# Mutating an antibody Fv against a SAF domain-containing protein

The target was a SAF domain-containing protein from unclassified Candidatus Rokubacteria.

Target sequence: MAAVLHLLKGADVSLPLTVIAQEVRAGDDVTVALLPGAPTPAALPAGVLVRRVGADLSCGQLLDLVFAADRVVTW

Starting Fv, numbered sequentially along each chain: VH: EVQLVQSGAEVKKPGASVKVSCKASGYTFTSYPMHWVRQAPGQGLEWIGGINISLGLTIYRRKFQGRVTMTADTSTSTVYMELSSLRSEDTAVYYCARTRFYALAYWGQGTLVTVSS VL: DVQVTQSPSSLSASVGDRVTITCRSSQSLYYSNYNHFFSWYLHKPGKAPQLLIYETSNRASGVPDRFSGSGSGTDFTLTISSLQPEDFATYYCMQMLNLPYTFGQGTKVEIK

Structure prediction before any mutation:
Amino acid sequence: MAAVLHLLKGADVSLPLTVIAQEVRAGDDVTVALLPGAPTPAALPAGVLVRRVGADLSCGQLLDLVFAADRVVTW
Amino acid sequence: EVQLVQSGAEVKKPGASVKVSCKASGYTFTSYPMHWVRQAPGQGLEWIGGINISLGLTIYRRKFQGRVTMTADTSTSTVYMELSSLRSEDTAVYYCARTRFYALAYWGQGTLVTVSS
Amino acid sequence: DVQVTQSPSSLSASVGDRVTITCRSSQSLYYSNYNHFFSWYLHKPGKAPQLLIYETSNRASGVPDRFSGSGSGTDFTLTISSLQPEDFATYYCMQMLNLPYTFGQGTKVEIK
């Protein structure tokens, strides 16, 4: 179990969604940060925290999370 | 299991530099940030900075800006912290640490750096 | 910068005593109704710090249930319900919500 931050920048979310679903099942604390231009994923599991950079999350707050999370995954 | 193994104690003169290593094992090295914390004699714990290896980003506490450099060698799973222009007040035990659930759960054994005239 | 003020700076106690240590942050540590970015550590001379409590109230693996954490927003508490000989150490709290990450000043728990 871990605190995991996913950074999404592209439109193809099939692999990220698969990985996120596995992490949620494993009891991970999952946050998804949507970089500018990234679409909102339609099918995220319940309990995943979603934040849009530039709307819900400043660049400074993103930096705070990048160093505090257990694992950071970029897509 | 996660293990962080640091280099041995160092004795330095004022004005010199020191480079402390932290070899990581038991996890995917590039996926996790590494942090450095120190404790000077009679003082509390002080966060120095961190490196996010996969993003190639470093962040340092302001008082160390310009004197500290953190680097990583992915081929050896080792993080380095170099502190330059050493002063006697930099005498401390230096720790590397990795997070779990927004806390520093895994710590190296510490490296004593002594700065004396 | 977020300042974390820890009190007391030291205390003397006997085995079996209930011990309470507090930390106060200079700004709220809530993030989207989560109070996850606060932790407590035990530190003995010559050893690395040991995580006791993560995410405000969760005991780390192997930490006895006499240790408990609580708090909200700006006010956080570590309680040791019945102090044991191995608990004489210095205790630190830490926030990891905002860079730079900051520790409290420490609380030294000594034998009376």
């Amino acid at each position: 179990m871990a605190a995991v931050l996913h950074l999404l920048k592209g439109a193809d979310v099939s692999l990220p969604l698969t990985v996120i679903a596995q992490e949620v099942r494993a009891g991970d604390d999952v946050t998804v940060a949507l970089l500018p231009g990234a679409p909102t994923p339609a099918a995220l599991p319940a309990g995943v925290l979603v934040r849009r950079v530039g709307a819900d999350l400043s660049c400074g707050q993103l930096l705070d999370l990048v160093f505090a999370a257990d694992r950071v995954v970029t897509w | 299991e996660v293990q962080l193994v640091q280099s041995g104690a160092e004795v330095k003169k004022p004005g010199a530099s020191v480079k402390v290593s932290c070899k990581a094992s038991g996890y995917t090295f590039t996926s996790y940030p590494m942090h450095w914390v120190r404790q000077a004699p009679g003082q509390g714990l002080e966060w120095i900075g961190g490196i996010n290896i996969s993003l190639g980003l470093t962040i340092y506490r302001r008082k160390f800006q310009g004197r500290v450099t953190m680097t990583a060698d992915t081929s050896t799973s080792t993080v380095y912290m170099e502190l330059s222009s050493l002063r006697s007040e930099d005498t401390a035990v230096y720790y590397c640490a990795r997070t779990r659930f927004y806390a520093l759960a895994y710590w190296g054994q510490g490296t004593l750096v002594t700065v004396s005239s | 910068d977020v300042q974390v003020t820890q009190s007391p700076s030291s205390l003397s106690a006997s085995v079996g005593d209930r011990v309470t240590i507090t930390c106060r942050s200079s700004q709220s540590l809530y993030y989207s109704n989560y109070n996850h970015f606060f932790s407590w550590y035990l530190h003995k001379p010559g050893k690395a710090p040991q995580l006791l409590i993560y995410e405000t109230s969760n005991r780390a693996s192997g930490v006895p249930d006499r240790f408990s954490g609580s708090g909200s927003g700006t006010d956080f508490t570590l309680t040791i319900s019945s102090l044991q000989p191995e608990d004489f150490a210095t205790y630190y709290c830490m926030q990891m919500l905002n860079l730079p990450y900051t520790f409290g000043q420490g609380t030294k728990v000594e034998i009376k």

All structures and binding effects described here were computed, not measured.

## CDR-H1, CDR-H2 and accompanying loops

Under VH Pro33→Tyr, predicted affinity moved downward from that of the starting design, which served as the reference. Pro33, in CDR-H1, had rested against target Phe67. The candidate could not be placed reliably, but a large ring may have fitted poorly where compact, rigid proline had been.

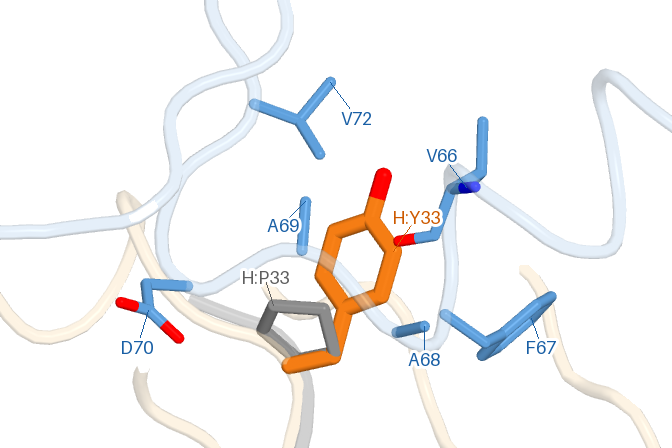
VH Pro33→Tyr overlaid on the earlier design's pose near target Phe67, with the old side chain gray, the new one orange and target residues blue. These views use one predicted model apiece and draw its polar contacts as dashes; the description keeps to bonds found in a majority of the models.

Swapped into the reference, VH Ile51→Leu and VH Ser54→Lys impaired predicted binding. The original CDR-H2 residues had only grazed target Phe67 and Val72, respectively. These marginal contacts did not explain the loss, and the new binding geometry was uncertain.

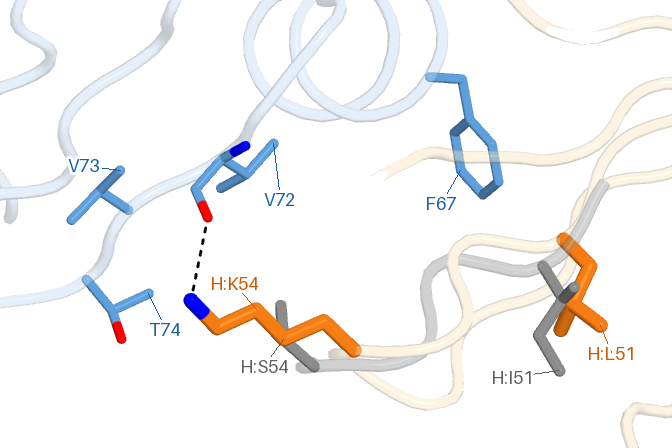
VH Ile51→Leu and VH Ser54→Lys beside target Phe67 and Val72.

The candidate with VH Leu57→Phe and VL Tyr34→Asn was expected to bind less avidly than the reference. VH Leu57 had brushed target Leu63 and Phe67, and VL Tyr34 had just reached target Leu49. No dependable structure emerged, and neither mutation could be singled out.

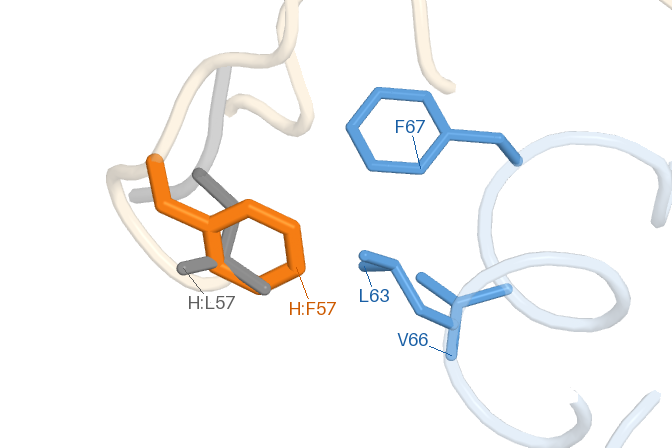
VH Leu57→Phe near target Leu63, Val66 and Phe67.

With VH Leu55→Arg in place, computed binding fell. Leu55 had made a nonpolar contact with target Val66. The arginine's position remained unresolved, but a charge may have been costly beside this hydrophobic surface.

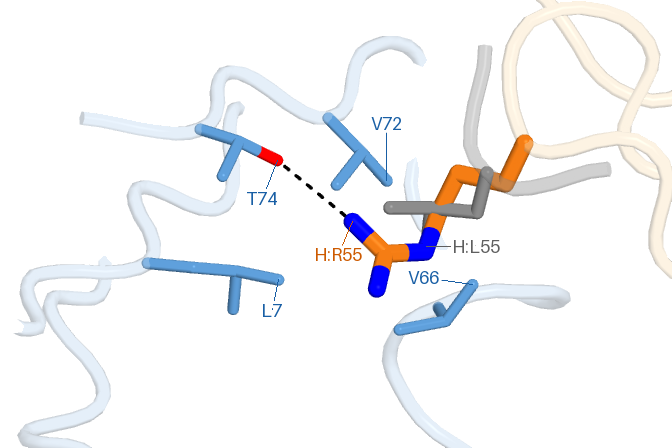
VH Leu55→Arg near target Val66, Val72 and Thr74.

Our calculations indicated that VH Arg100→Lys with VL Tyr31→Val disfavored complex formation. In CDR-H3, Arg100 had hydrogen-bonded to the backbone of target Met1 and, through its own backbone, to target Asp70. In CDR-L1, Tyr31 had covered target Leu49, Leu57 and Leu65. Either shorter side chain could have lost contacts, although no reliable model showed this.

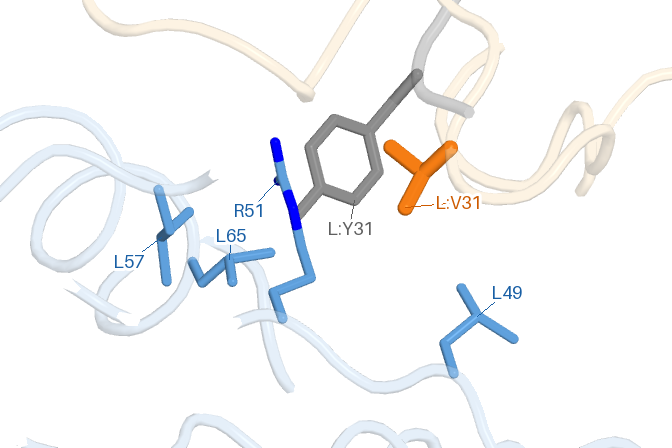
VL Tyr31→Val beside target Leu49, Leu57 and Leu65.

Once the binder acquired VH Leu55→Tyr and VH Thr58→Leu, the complex was predicted to be less stable. Leu55 had met target Val66, while Thr58 had scarcely reached target Phe67. The new arrangement was uncertain. Both replacements at VH position 55 were larger and more polar than leucine, suggesting a shared problem, though the second mutation may have contributed.

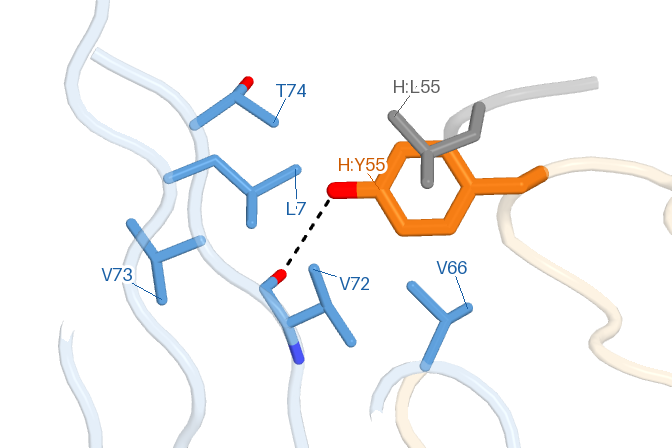
VH Leu55→Tyr near target Val66, Val72 and Thr74.

## The target segment from Asp64 to Val72

Under VH Asn52→Leu and VL Asn98→Arg, predicted affinity moved sharply upward, and this candidate became the reference. VH Asn52 had contacted target Val66 and Phe67 and hydrogen-bonded to the Val66 backbone. Leucine instead lay against target Phe67 and Val72. In CDR-L3, arginine turned a hydrogen bond with target Asp64 into a salt bridge.

Elsewhere, VH Leu55, VH Tyr102 and VL Phe37 gained contacts with target Thr74, Asp29 and Ala68, respectively, while VH Thr99 lost its hydrogen bond to target Asp70. Hydrophobic matching and charge pairing both plausibly helped, but their contributions were not separated.

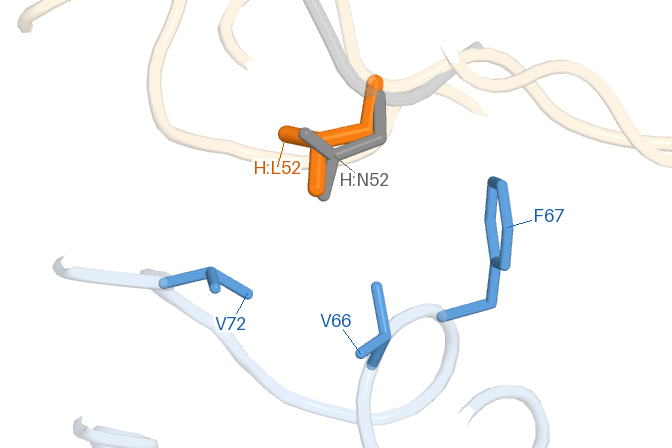
VH Asn52→Leu beside target Val66, Phe67 and Val72.

Introduced into this reference, VH Leu52→Asn and VH Tyr102→Thr severely impaired predicted binding. The reversion removed the leucine adjoining target Phe67 and Val72, and threonine replaced a ring spanning target Ala3, Asp29, Ala68 and Ala69. Lost nonpolar contact at either site was a plausible cause, though the complex could not be modelled with confidence.

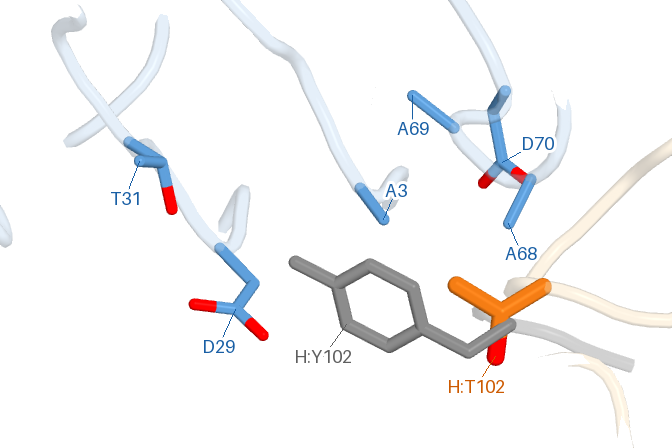
VH Tyr102→Thr near target Ala3, Asp29, Ala68 and Ala69.

The candidate with VH Tyr32→Arg and VL Leu97→Asp was expected to bind about as avidly as the reference, which was retained. VH Tyr32 had contacted target Asp70 and Arg71, hydrogen-bonding to the latter. Arginine formed a salt bridge with Asp70 but also lay against the positive Arg71, so attraction and repulsion may have cancelled. VL position 97 remained at the fringe of target Asp64, and neighbouring residues both gained and lost contacts.

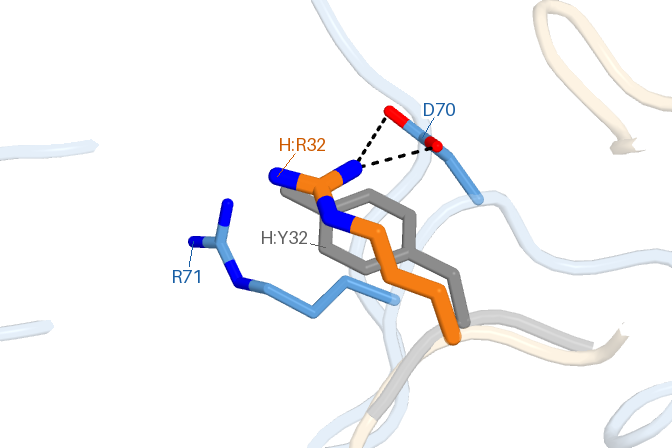
VH Tyr32→Arg beside target Asp70 and Arg71.

## Where VH and VL meet target Phe67 and Ala68

With VH Thr99→Arg in place, computed binding fell steeply. This CDR-H3 threonine had hydrogen-bonded to the backbone of target Ala69. No trustworthy structure was obtained, but the much longer arginine may have lacked room among its neighbours.

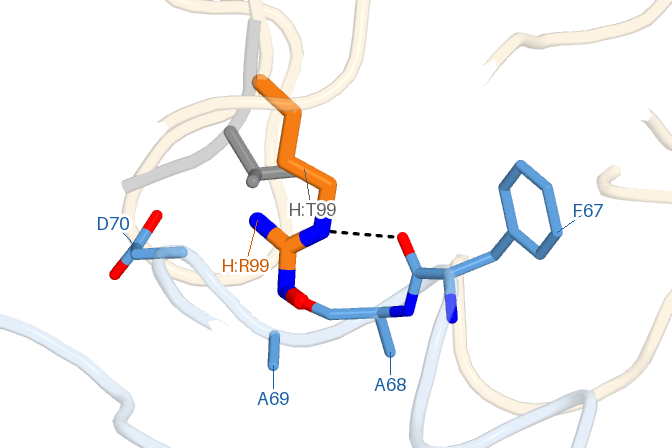
VH Thr99→Arg near target Phe67, Ala68, Ala69 and Asp70.

Our calculations indicated that VL Met96→Ser with VL Tyr101→Gln favored complex formation, and both CDR-L3 mutations were carried forward. Serine kept little of methionine's contact with target Ala68. Tyrosine had leaned on target Phe67 and Ala68 and hydrogen-bonded to the backbones of target Asp64 and Ala68, whereas glutamine bonded to the Phe67 backbone.

Meanwhile, VH Tyr102 gained hydrogen bonds to target Asp29 and Asp70, and VL Leu99 reached target Phe67. The smaller side chains may have let the surrounding loops settle closer.

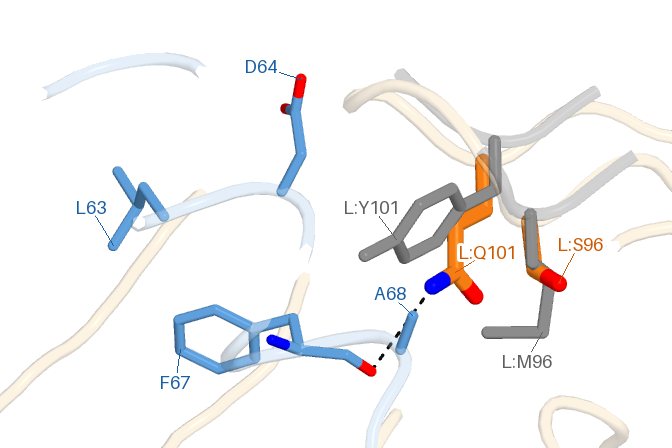
VL Met96→Ser and VL Tyr101→Gln near target Asp64, Phe67 and Ala68.

When this updated binder acquired VH Thr99→Arg, the complex was predicted to be more stable, and the candidate became the reference. Arginine exchanged threonine's hydrogen bond to the target Ala69 backbone for one to the Phe67 backbone, kept contact with target Asp70 and added Ala68. Only the two CDR-L3 mutations distinguished this candidate from the earlier one with Arg99, suggesting that they had opened space for it.

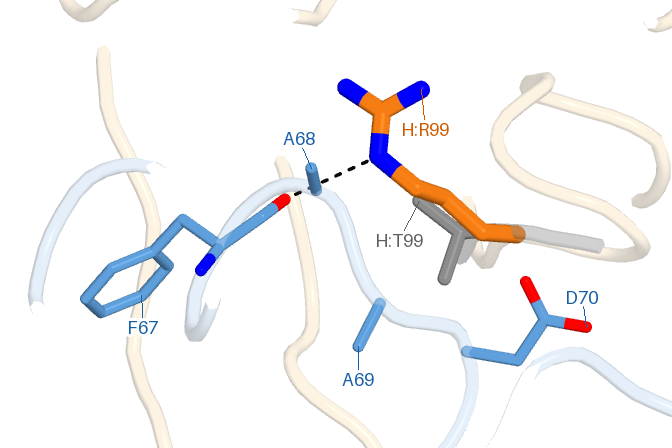
VH Thr99→Arg beside target Phe67, Ala68, Ala69 and Asp70.

Under VH His35→Tyr and VH Gly50→Ser, predicted affinity moved far downward. Tyrosine kept a hydrogen bond to the target Phe67 backbone but lost histidine's close fit against that residue. Serine pressed against Phe67 where glycine had hardly reached it. Both mutations added bulk, so crowding was a possible cause.

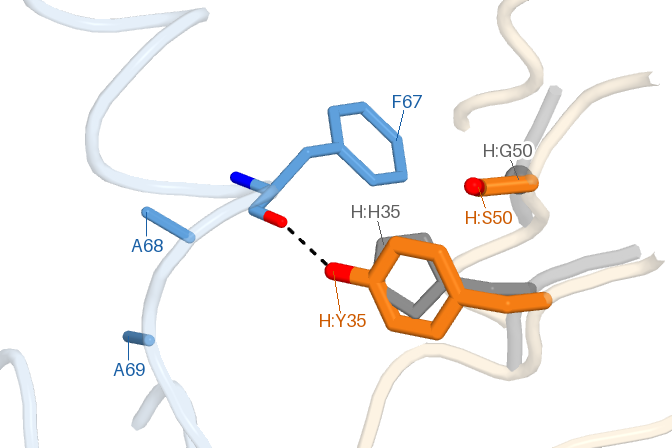
VH His35→Tyr and VH Gly50→Ser near target Phe67 and Ala68.

## The surface around target Asp29

Swapped into the reference, VL His36→Tyr did not appreciably alter predicted binding and was not kept. The CDR-L1 histidine had hydrogen-bonded to target Asp29, which tyrosine only skimmed. That bond therefore appeared to contribute little.

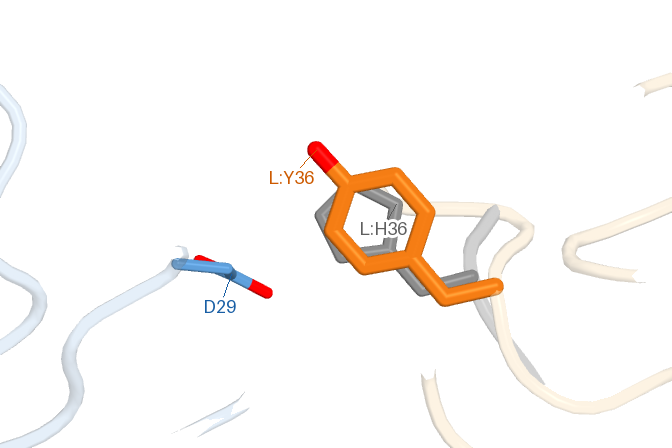
VL His36→Tyr beside target Asp29.

The candidate with VH Arg99→Thr and VH Tyr102→Val was expected to bind far less avidly than the reference. Threonine bonded to the target Ala69 backbone in place of arginine's contacts with target Phe67, Ala68 and Asp70. Valine retained the Ala68 contact and the backbone hydrogen bond to Asp70, but lost target Ala3, Asp29 and Ala69. VH Phe101, VL Tyr31 and VL His36 also lost interactions. Shrinking both CDR-H3 side chains apparently loosened the wider interface.

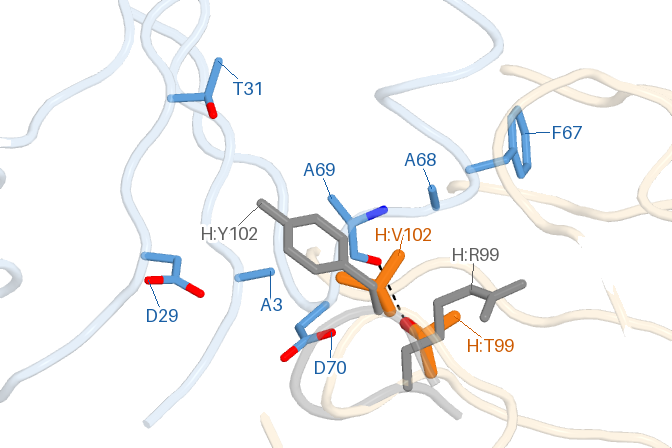
VH Arg99→Thr and VH Tyr102→Val near target Ala3, Asp29 and Phe67 through Asp70.

## The whole interface

The best design combined VH Asn52→Leu and Thr99→Arg with VL Met96→Ser, Asn98→Arg and Tyr101→Gln. Its interface was modelled with confidence, and it was predicted to bind far more strongly than the starting Fv.

Best design: VH: EVQLVQSGAEVKKPGASVKVSCKASGYTFTSYPMHWVRQAPGQGLEWIGGILISLGLTIYRRKFQGRVTMTADTSTSTVYMELSSLRSEDTAVYYCARRRFYALAYWGQGTLVTVSS VL: DVQVTQSPSSLSASVGDRVTITCRSSQSLYYSNYNHFFSWYLHKPGKAPQLLIYETSNRASGVPDRFSGSGSGTDFTLTISSLQPEDFATYYCMQSLRLPQTFGQGTKVEIK

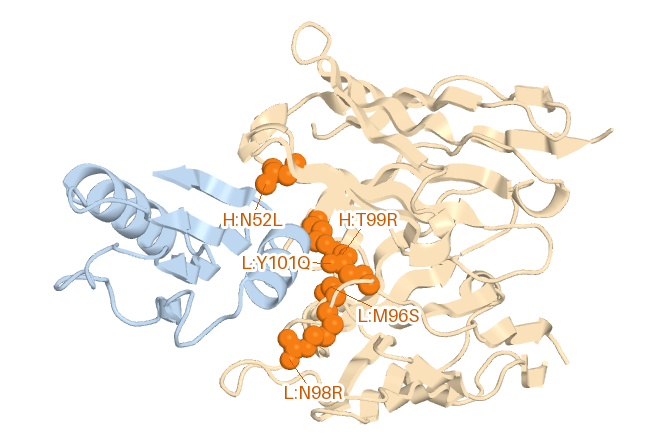
The whole final complex, with the target pale blue, the binder pale orange and side chains that differ from the start as orange spheres.

The predictions favored a close, largely nonpolar fit around target Phe67, supplied by VH Pro33, His35, Leu57 and Ile59 and VL Leu99, with leucines at VH positions 52 and 55 extending toward target Val72 and Thr74. The favored designs also paired a positive VL Arg98 with target Asp64 and kept aromatic rings at VH Tyr102 and VL Tyr31. VH Arg99 and VL Gln101 both hydrogen-bonded to the target Phe67 backbone, but the arginine helped only once VL positions 96 and 101 were smaller. Many of these preferences were inferred from paired mutations or contacts alone.

The predictions argued against added bulk around target Phe67 at VH positions 33, 35 and 50, large polar residues at VH position 55, and small replacements for VH Tyr102. They showed no evident advantage in a salt bridge to target Asp70 that also brought positive charge beside target Arg71.